The target was the protein with UniProt accession O13800.

Target sequence: MNQVTQFSGNSANLMLYWILKSYYSRFDRIMWIDTLGTFNPAALPLPCLEKTMLVRSFDAQGLKDAVDELESNLKSSEDQAYALCIDSFSNPIGLLMAQGNISFAHAFMMTLGRKCRILTRKFRLAVYLSTSLVYIKQLHLSKPALGNSWPFCLDHSYILEDQQHNKCLVHCNQSRKDLLGCSQLFLLLKGSFTHEYLTIDFYNGTPVSVSSKLHVSPSLYHSSTLNSPS

Starting nanobody, numbered sequentially along its chain: DVQLVESGGGLVQPGGSLRLSCAASGRTFSSYAVGWFRQAPGKEREFIGAISGSGGSTYYAVSEKGRFTISRDNSKNTLYLQMNSLRPEDTAVYYCAAKEYFRAVSYSDYDYWGQGTLVTVSS

Folding the sequences together gives this model.
Amino acid sequence: MNQVTQFSGNSANLMLYWILKSYYSRFDRIMWIDTLGTFNPAALPLPCLEKTMLVRSFDAQGLKDAVDELESNLKSSEDQAYALCIDSFSNPIGLLMAQGNISFAHAFMMTLGRKCRILTRKFRLAVYLSTSLVYIKQLHLSKPALGNSWPFCLDHSYILEDQQHNKCLVHCNQSRKDLLGCSQLFLLLKGSFTHEYLTIDFYNGTPVSVSSKLHVSPSLYHSSTLNSPS
Amino acid sequence: DVQLVESGGGLVQPGGSLRLSCAASGRTFSSYAVGWFRQAPGKEREFIGAISGSGGSTYYAVSEKGRFTISRDNSKNTLYLQMNSLRPEDTAVYYCAAKEYFRAVSYSDYDYWGQGTLVTVSS
């Protein structure tokens, strides 16, 4: 999965746990960067934890240092598959912006995002990010944090809309590839191909099921076949 | 250069807790990333975790399910390893190590090593 994928919203970190719980066997190594201090090892199976490096970093420089360390590890183990999870990417950037030098914070963010994307092209690396939502009063909507330039660093962006009864609706906000990129995410979560959108049930903050047939909305998601050389 | 001396090892019962200390001497401790390793008899040296010079970032091998916590106190030039819920398989010589211009999670060689402190977990 050599791509950069963002999940935005209050439940975004739970998607990161679900992805690792479901797919850790596809990775030889995992780095989890915890910028909020909220990492819950009980959310992951022991075999997943055994290949996971936890990084607790609470500022932007610590986040950069962790990504630089990952690059060094990738260079020394080029035949290994890695996952990088960052929960959350927006928090240390927001703190840097709050220090008052917005231009520096923006340049720092874009440099780091571009690096993550370049690493996914150069190595066997999947990157999963969580970010907050911000409310845009003039548009009466919420959108992913970090401004208008940030999406250029992403291959996929999903917005998690919390629902009643511990459910979360996942909206595809951005995909650099067509619906096939979104379909690959559905296939990995479900194990089968179908023409529907994703509904995720949560239990104690952990995604426990993916339902798609009971909540099909043709206007949200359509499978379009794109021949992948993989 | 930095010199490192571990202390706090000893015999502890299963389920017990132990706090290891690593006292550093020499030039500015805060310019070094420092970490903990252990080596059980007949096994290779195993990375436990590390902390950046400022203490702003900590790195863990998560296989211990959060039982171990690394911290540093730069005012005392000391690195700590808090170990909880100890098991017989935690029996090892525990080493602290330092690397100038820290990139600890790379598993690259550390430049400075302590002599180790033995931890034995047995009833």

Nothing here was tested at the bench: every structure and every effect on binding is a model's prediction.

## Variant 1: positions 103 and 104

We begin in the binder's CDR3 loop, with Arg103 to Thr and Ala104 to Tyr. Both original residues only grazed the target's Glu69.

Predicted binding deteriorated versus the starting design, which remained our incumbent, the best so far. The variant could not be placed reliably, so contacts offered no explanation.

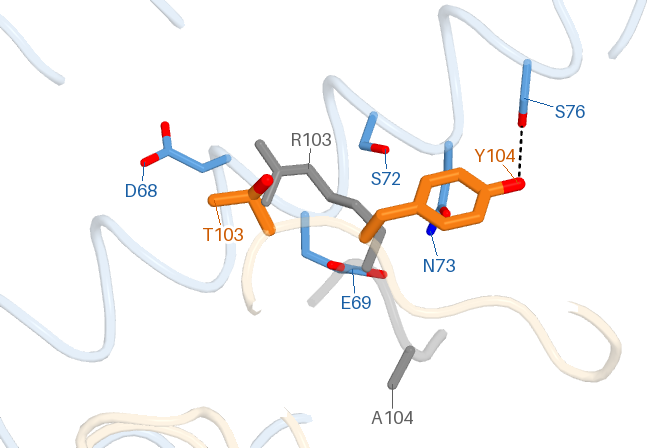
Arg103 to Thr and Ala104 to Tyr near target Glu69 and Asn73, with the old binder overlaid on the new pose; old side chains are gray, new ones orange and target residues blue. Only one of the repeated predictions is pictured each time, with dashes for its possible hydrogen bonds; only those that persist from model to model count as bonds in the text.

## Variant 2: positions 103 and 105

Next came Arg103 to Tyr and Val105 to Gln. While Arg103 brushed target Glu69, Val105 rested against target Met53 and Glu69 and made backbone hydrogen bonds to Glu69 and Asn73.

With both mutations in place, binding was expected to fall sharply relative to the incumbent. No trustworthy pose emerged. Polar glutamine may have suited the spot beside Met53 poorly, but neither mutation was tested alone.

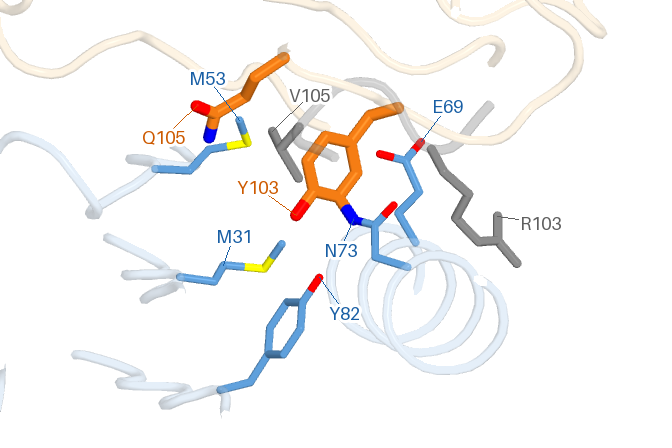
Arg103 to Tyr and Val105 to Gln near target Met53, Glu69 and Asn73, with the old binder overlaid on the new pose.

## Variant 3: positions 54, 58 and 103

This variant combined Ser54 to Arg and Thr58 to Asp, in CDR2, with Arg103 to Thr. Ser54 had no stable partner, Thr58 hydrogen-bonded backbone to backbone with target Arg56, and Arg103 skimmed target Glu69.

The predicted call was little change, so the incumbent stayed. Asp58 kept the backbone bond, formed a salt bridge with Arg56 and touched target Phe58. Arg54 paired with target Asp65, and Thr103 hydrogen-bonded to Glu69. Perhaps these attractions only repaid the cost of stripping water from polar groups.

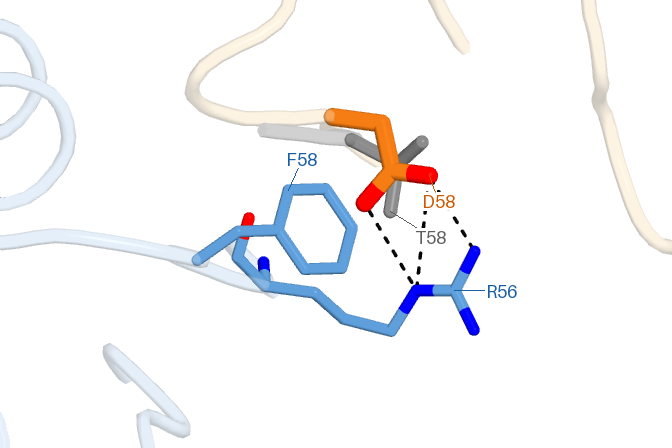
Thr58 to Asp beside target Arg56 and Phe58.

## Variant 4: positions 59, 62 and 103

Here we had Tyr59 to Phe, Val62 to Ile and Arg103 to Thr. Tyr59 lay against target Met53 and Val55, and Arg103 grazed Glu69. Val62, in the framework, occupied a largely hydrophobic target patch of Phe39, Leu49, Thr52 and Leu54.

In summary, the prediction was neutral, and nothing was kept. Ile62 met the same partners, Phe59 added target Ala66 and Glu69, and Thr103 stayed peripheral. The conservative swaps at 59 and 62 probably preserved the packing.

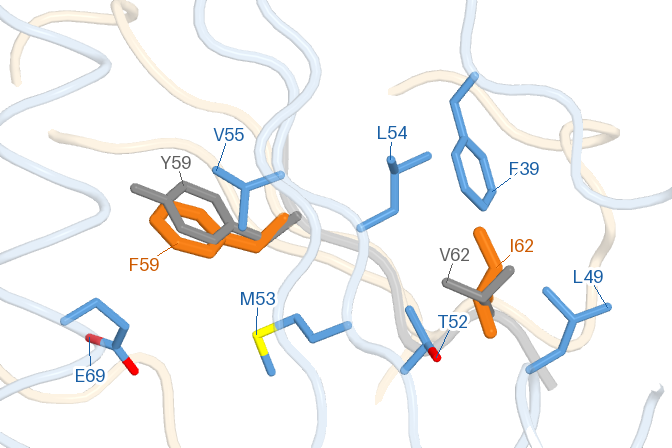
Tyr59 to Phe and Val62 to Ile among target Phe39, Leu49, Met53, Leu54 and Val55.

## Variant 5: positions 62 and 103

Val62 to Phe then accompanied Arg103 to Thr, replacing the valine on that hydrophobic patch and the arginine near target Glu69.

Modelled binding improved over the incumbent, and both mutations were carried forward. Phe62 retained target Phe39, Leu49 and Leu54 and traded Thr52 for Pro41, while Thr103 hardly touched Glu69. The larger ring plausibly covered more nonpolar surface, although its contribution was not isolated.

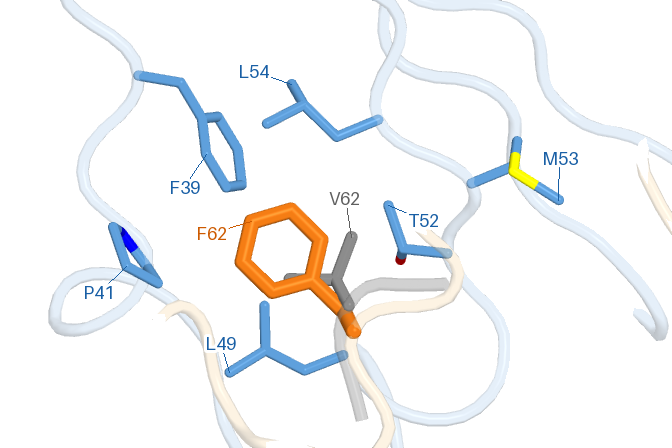
Val62 to Phe among target Phe39, Pro41, Leu49 and Leu54.

## Variant 6: positions 61 and 62

The next pair was Ala61 to Thr and Phe62 to Val. Ala61 lightly touched target Thr52 and Met53, and Phe62 covered the patch out to Pro41.

Once these were introduced, binding was expected to decrease relative to the incumbent. Thr61 added no partners and Val62 gave up Pro41 for Thr52. Losing the ring may have outweighed a new salt bridge between binder Lys99 and target Glu69.

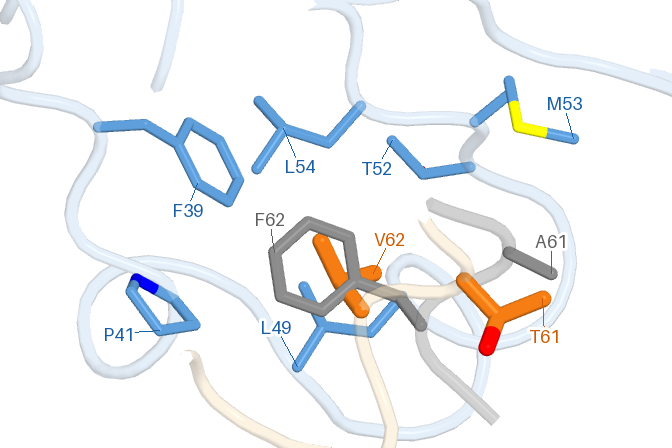
Ala61 to Thr and Phe62 to Val near target Pro41, Thr52 and Met53.

## Variant 7: positions 59 and 104

Then came Tyr59 to Leu and Ala104 to Tyr. In the incumbent, Tyr59 leaned on target Met53, Val55 and Glu69, while Ala104 just reached Glu69 and Asn73.

The model's call was greatly reduced binding, with no dependable pose to explain it. Both variants carrying Tyr104 had now lost a reliable pose, hinting that its bulk fitted poorly, though removing the ring at 59 could also have hurt.

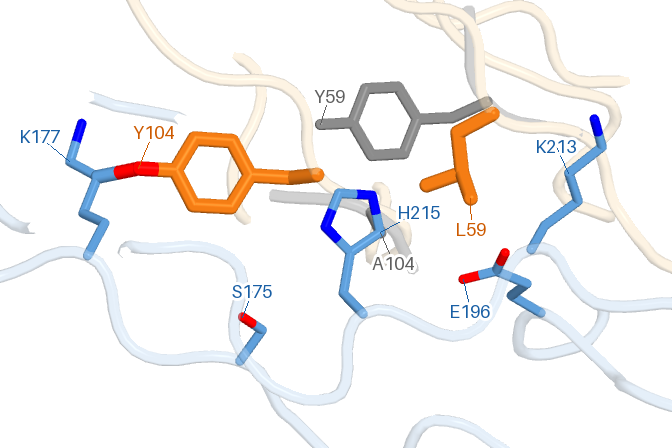
Tyr59 to Leu and Ala104 to Tyr, with target Lys177, Glu196 and His215 and the old binder overlaid on the new pose.

## Variant 8: positions 62 and 106

Phe62 to Val returned, alongside Ser106 to Phe. Phe62 sat on the target's hydrophobic patch, and Ser106 had no lasting contact.

This amounted to a predicted setback. Phe106 found target Met53, but Val62 reached neither Phe39 nor Pro41. That again suggested the ring at 62 was useful in this incumbent.

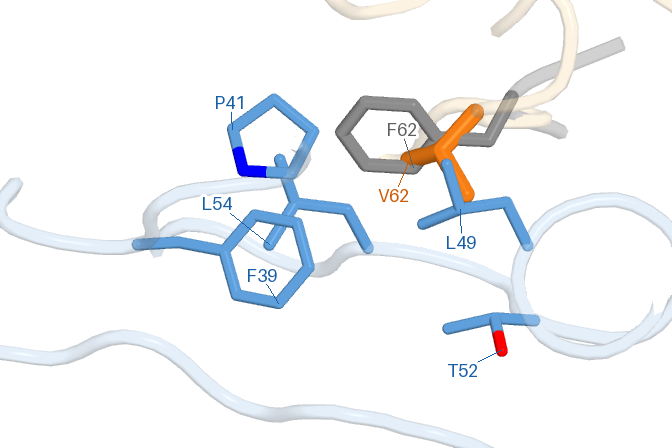
Phe62 to Val beside target Phe39, Pro41, Leu49 and Leu54.

## Variant 9: positions 52, 53, 58 and 62

Four mutations arrived together: Ser52 to Thr, Gly53 to Ser, Thr58 to Glu and Phe62 to Val. Binder Ser52 and Gly53 had no stable contacts, Thr58 held the backbone of target Arg56, and Phe62 covered the hydrophobic patch.

Computed binding improved over the incumbent, and all four were kept. Glu58 preserved the backbone bond, formed a salt bridge with Arg56 and touched target Phe58. Binder Tyr60 also settled against Arg56, while binder Thr52 and Ser53 remained unengaged.

Gains around Arg56 may have outweighed position 62's lost contact with target Pro41. But recall that Asp58 made the same bridge in a neutral variant, so glutamate's longer reach or the accompanying mutations may have mattered.

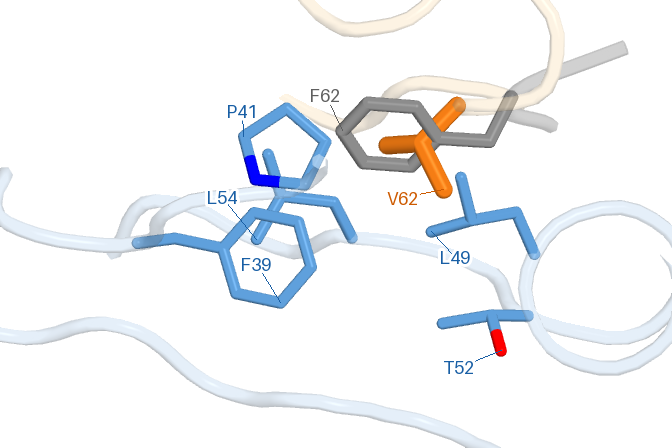
Phe62 to Val among target Phe39, Pro41, Leu49, Thr52 and Leu54.

## Variant 10: positions 65 and 105

Now we had Lys65 to Tyr and Val105 to Met. Framework Lys65 lay against target Leu49, and Val105 against target Met53.

With this pair, binding was expected to increase, and the variant became the incumbent. Tyr65 contacted target Phe39, Pro41, Leu54 and Arg56, and hydrogen-bonded to Arg56. Met105 only grazed target Glu69, although binder Ser106 gained a backbone bond to it and Tyr107 met Met53.

Tyrosine seemed the likelier contributor, offering a ring to the hydrophobic patch and a polar group at its edge, but it was never tested alone.

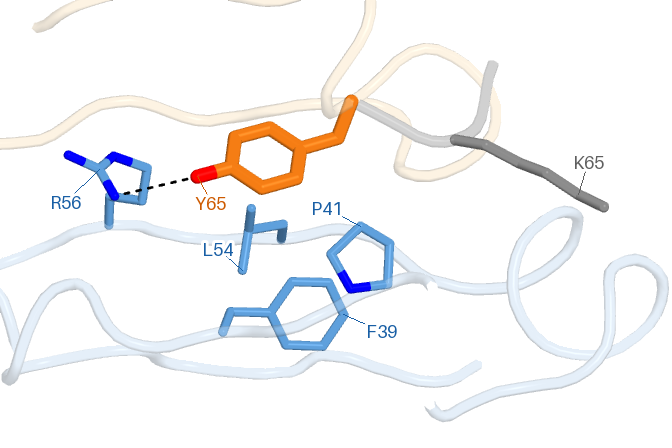
Lys65 to Tyr near target Phe39, Pro41, Leu54 and Arg56, with the old binder overlaid on the new pose.

## Variant 11: positions 103 and 106

Back in CDR3, the mutations were Thr103 to Arg and Ser106 to Phe. Thr103 had no regular partner, and Ser106 made its backbone bond to target Glu69.

The predicted call was essentially unchanged binding, and the incumbent stood. Phe106 kept that bond and pressed against target Met53 and Glu69, while Arg103 barely reached Glu69. The contacts did not explain why extra packing brought no benefit.

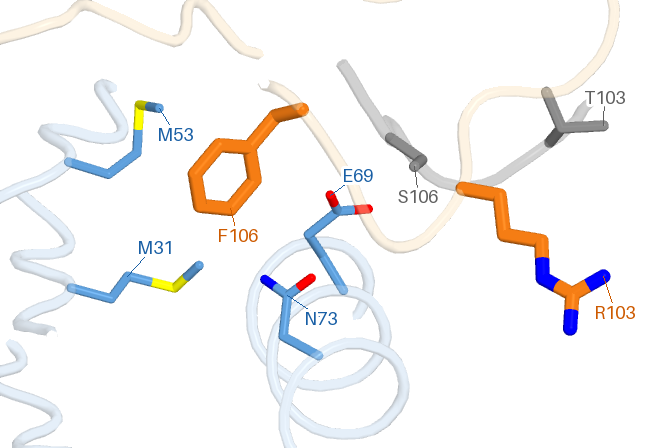
Thr103 to Arg and Ser106 to Phe near target Met53, Glu69 and Asn73.

## Variant 12: position 56

Gly56 to Thr came alone. The glycine had skimmed target Arg56, Ser57 and Phe58.

In short, the modelled change was neutral, and it was not retained. Thr56 made a backbone bond with Phe58, and CDR3 gained contacts, but binder Phe47, Tyr60 and Tyr65 each lost some packing. These shifts may have cancelled out.

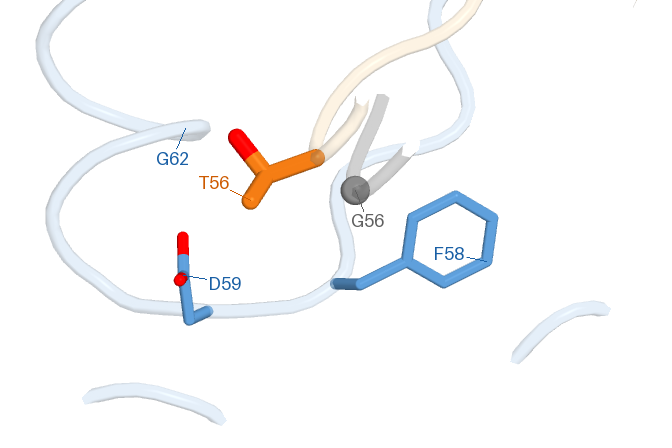
Gly56 to Thr beside target Phe58, Asp59 and Gly62.

## Variant 13: positions 57, 105 and 106

This variant carried Ser57 to Thr, Met105 to Leu and Ser106 to Tyr. Binder Ser57 hydrogen-bonded to the target's own Ser57. Met105 brushed target Glu69, to which Ser106 made a backbone bond.

Predicted binding deteriorated versus the incumbent. Thr57 kept its bond, Leu105 made a backbone bond to Glu69, and Tyr106 spread across target Met31, Met53, Glu69 and Asn73. However, binder Glu58 lost its salt bridge, and Tyr59 and Val62 lost packing. Local gains apparently came at the expense of the central interface.

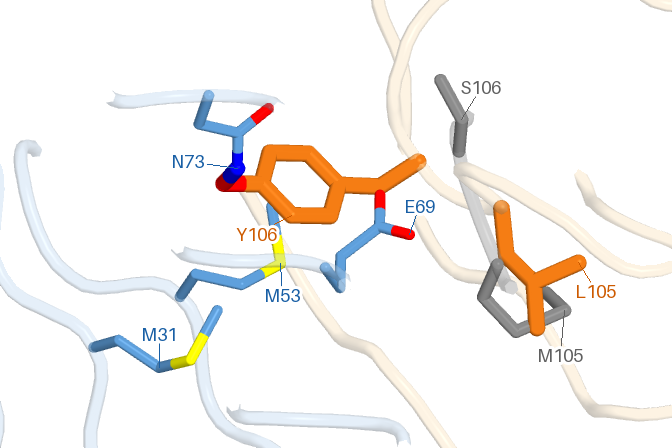
Met105 to Leu and Ser106 to Tyr near target Met31, Met53, Glu69 and Asn73.

## Variant 14: positions 57 and 108

Ser57 to Thr was also paired with Ser108 to Glu. The first serine hydrogen-bonded to target Ser57, and the second had no persistent contact.

Once both were changed, binding was expected to drop far below the incumbent's. Thr57 lost the hydrogen bond and Glu108 found no partner. Binder Tyr60 and Tyr65 stopped packing against target Arg56, and Ser106 lost its bond to target Glu69. Threonine's extra methyl may have unsettled the interface in both variants carrying it, though the new negative charge could have contributed here.

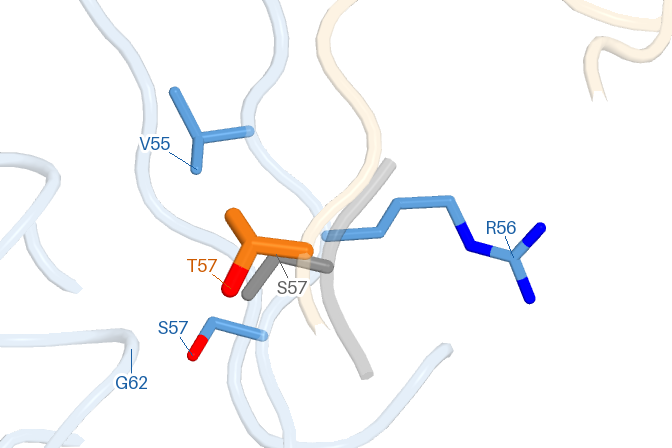
Ser57 to Thr beside target Val55, Arg56, Ser57 and Gly62.

## What the target wanted

The best design overall was variant 10: DVQLVESGGGLVQPGGSLRLSCAASGRTFSSYAVGWFRQAPGKEREFIGAITSSGGSEYYAVSEYGRFTISRDNSKNTLYLQMNSLRPEDTAVYYCAAKEYFTAMSYSDYDYWGQGTLVTVSS

It carried Ser52 to Thr, Gly53 to Ser, Thr58 to Glu, Lys65 to Tyr, Arg103 to Thr and Val105 to Met. It was predicted to bind far better than the start, with moderate confidence in its interface.

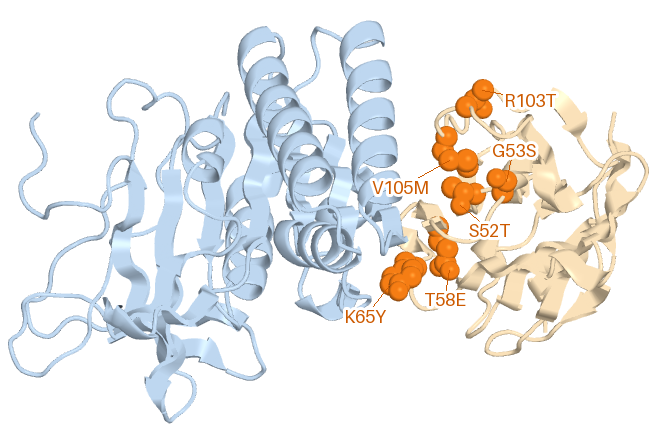
The final complex, with the target pale blue, the binder pale orange and side chains that differ from the start as orange spheres.

So what should you take home? The predictions favored a binder lying along the target strand from Thr52 to Ser57, held by backbone bonds from binder positions 58 and 60. Around those, they favored a small serine at 57, glutamate at 58 facing target Arg56, and aromatic rings at 59 and 60. The hydrophobic patch suited a nonpolar residue at 62 and tyrosine at 65, while binder Phe47 and Tyr107 covered target Met53 and the backbone at 106 held target Glu69.

The predictions argued against Tyr104, Gln105, Leu59, Thr57 and Glu108 in the binder, although each was tried only in combination. No variant with a ring at 106 improved predicted binding, so judge added contacts by what happens to the rest of the interface.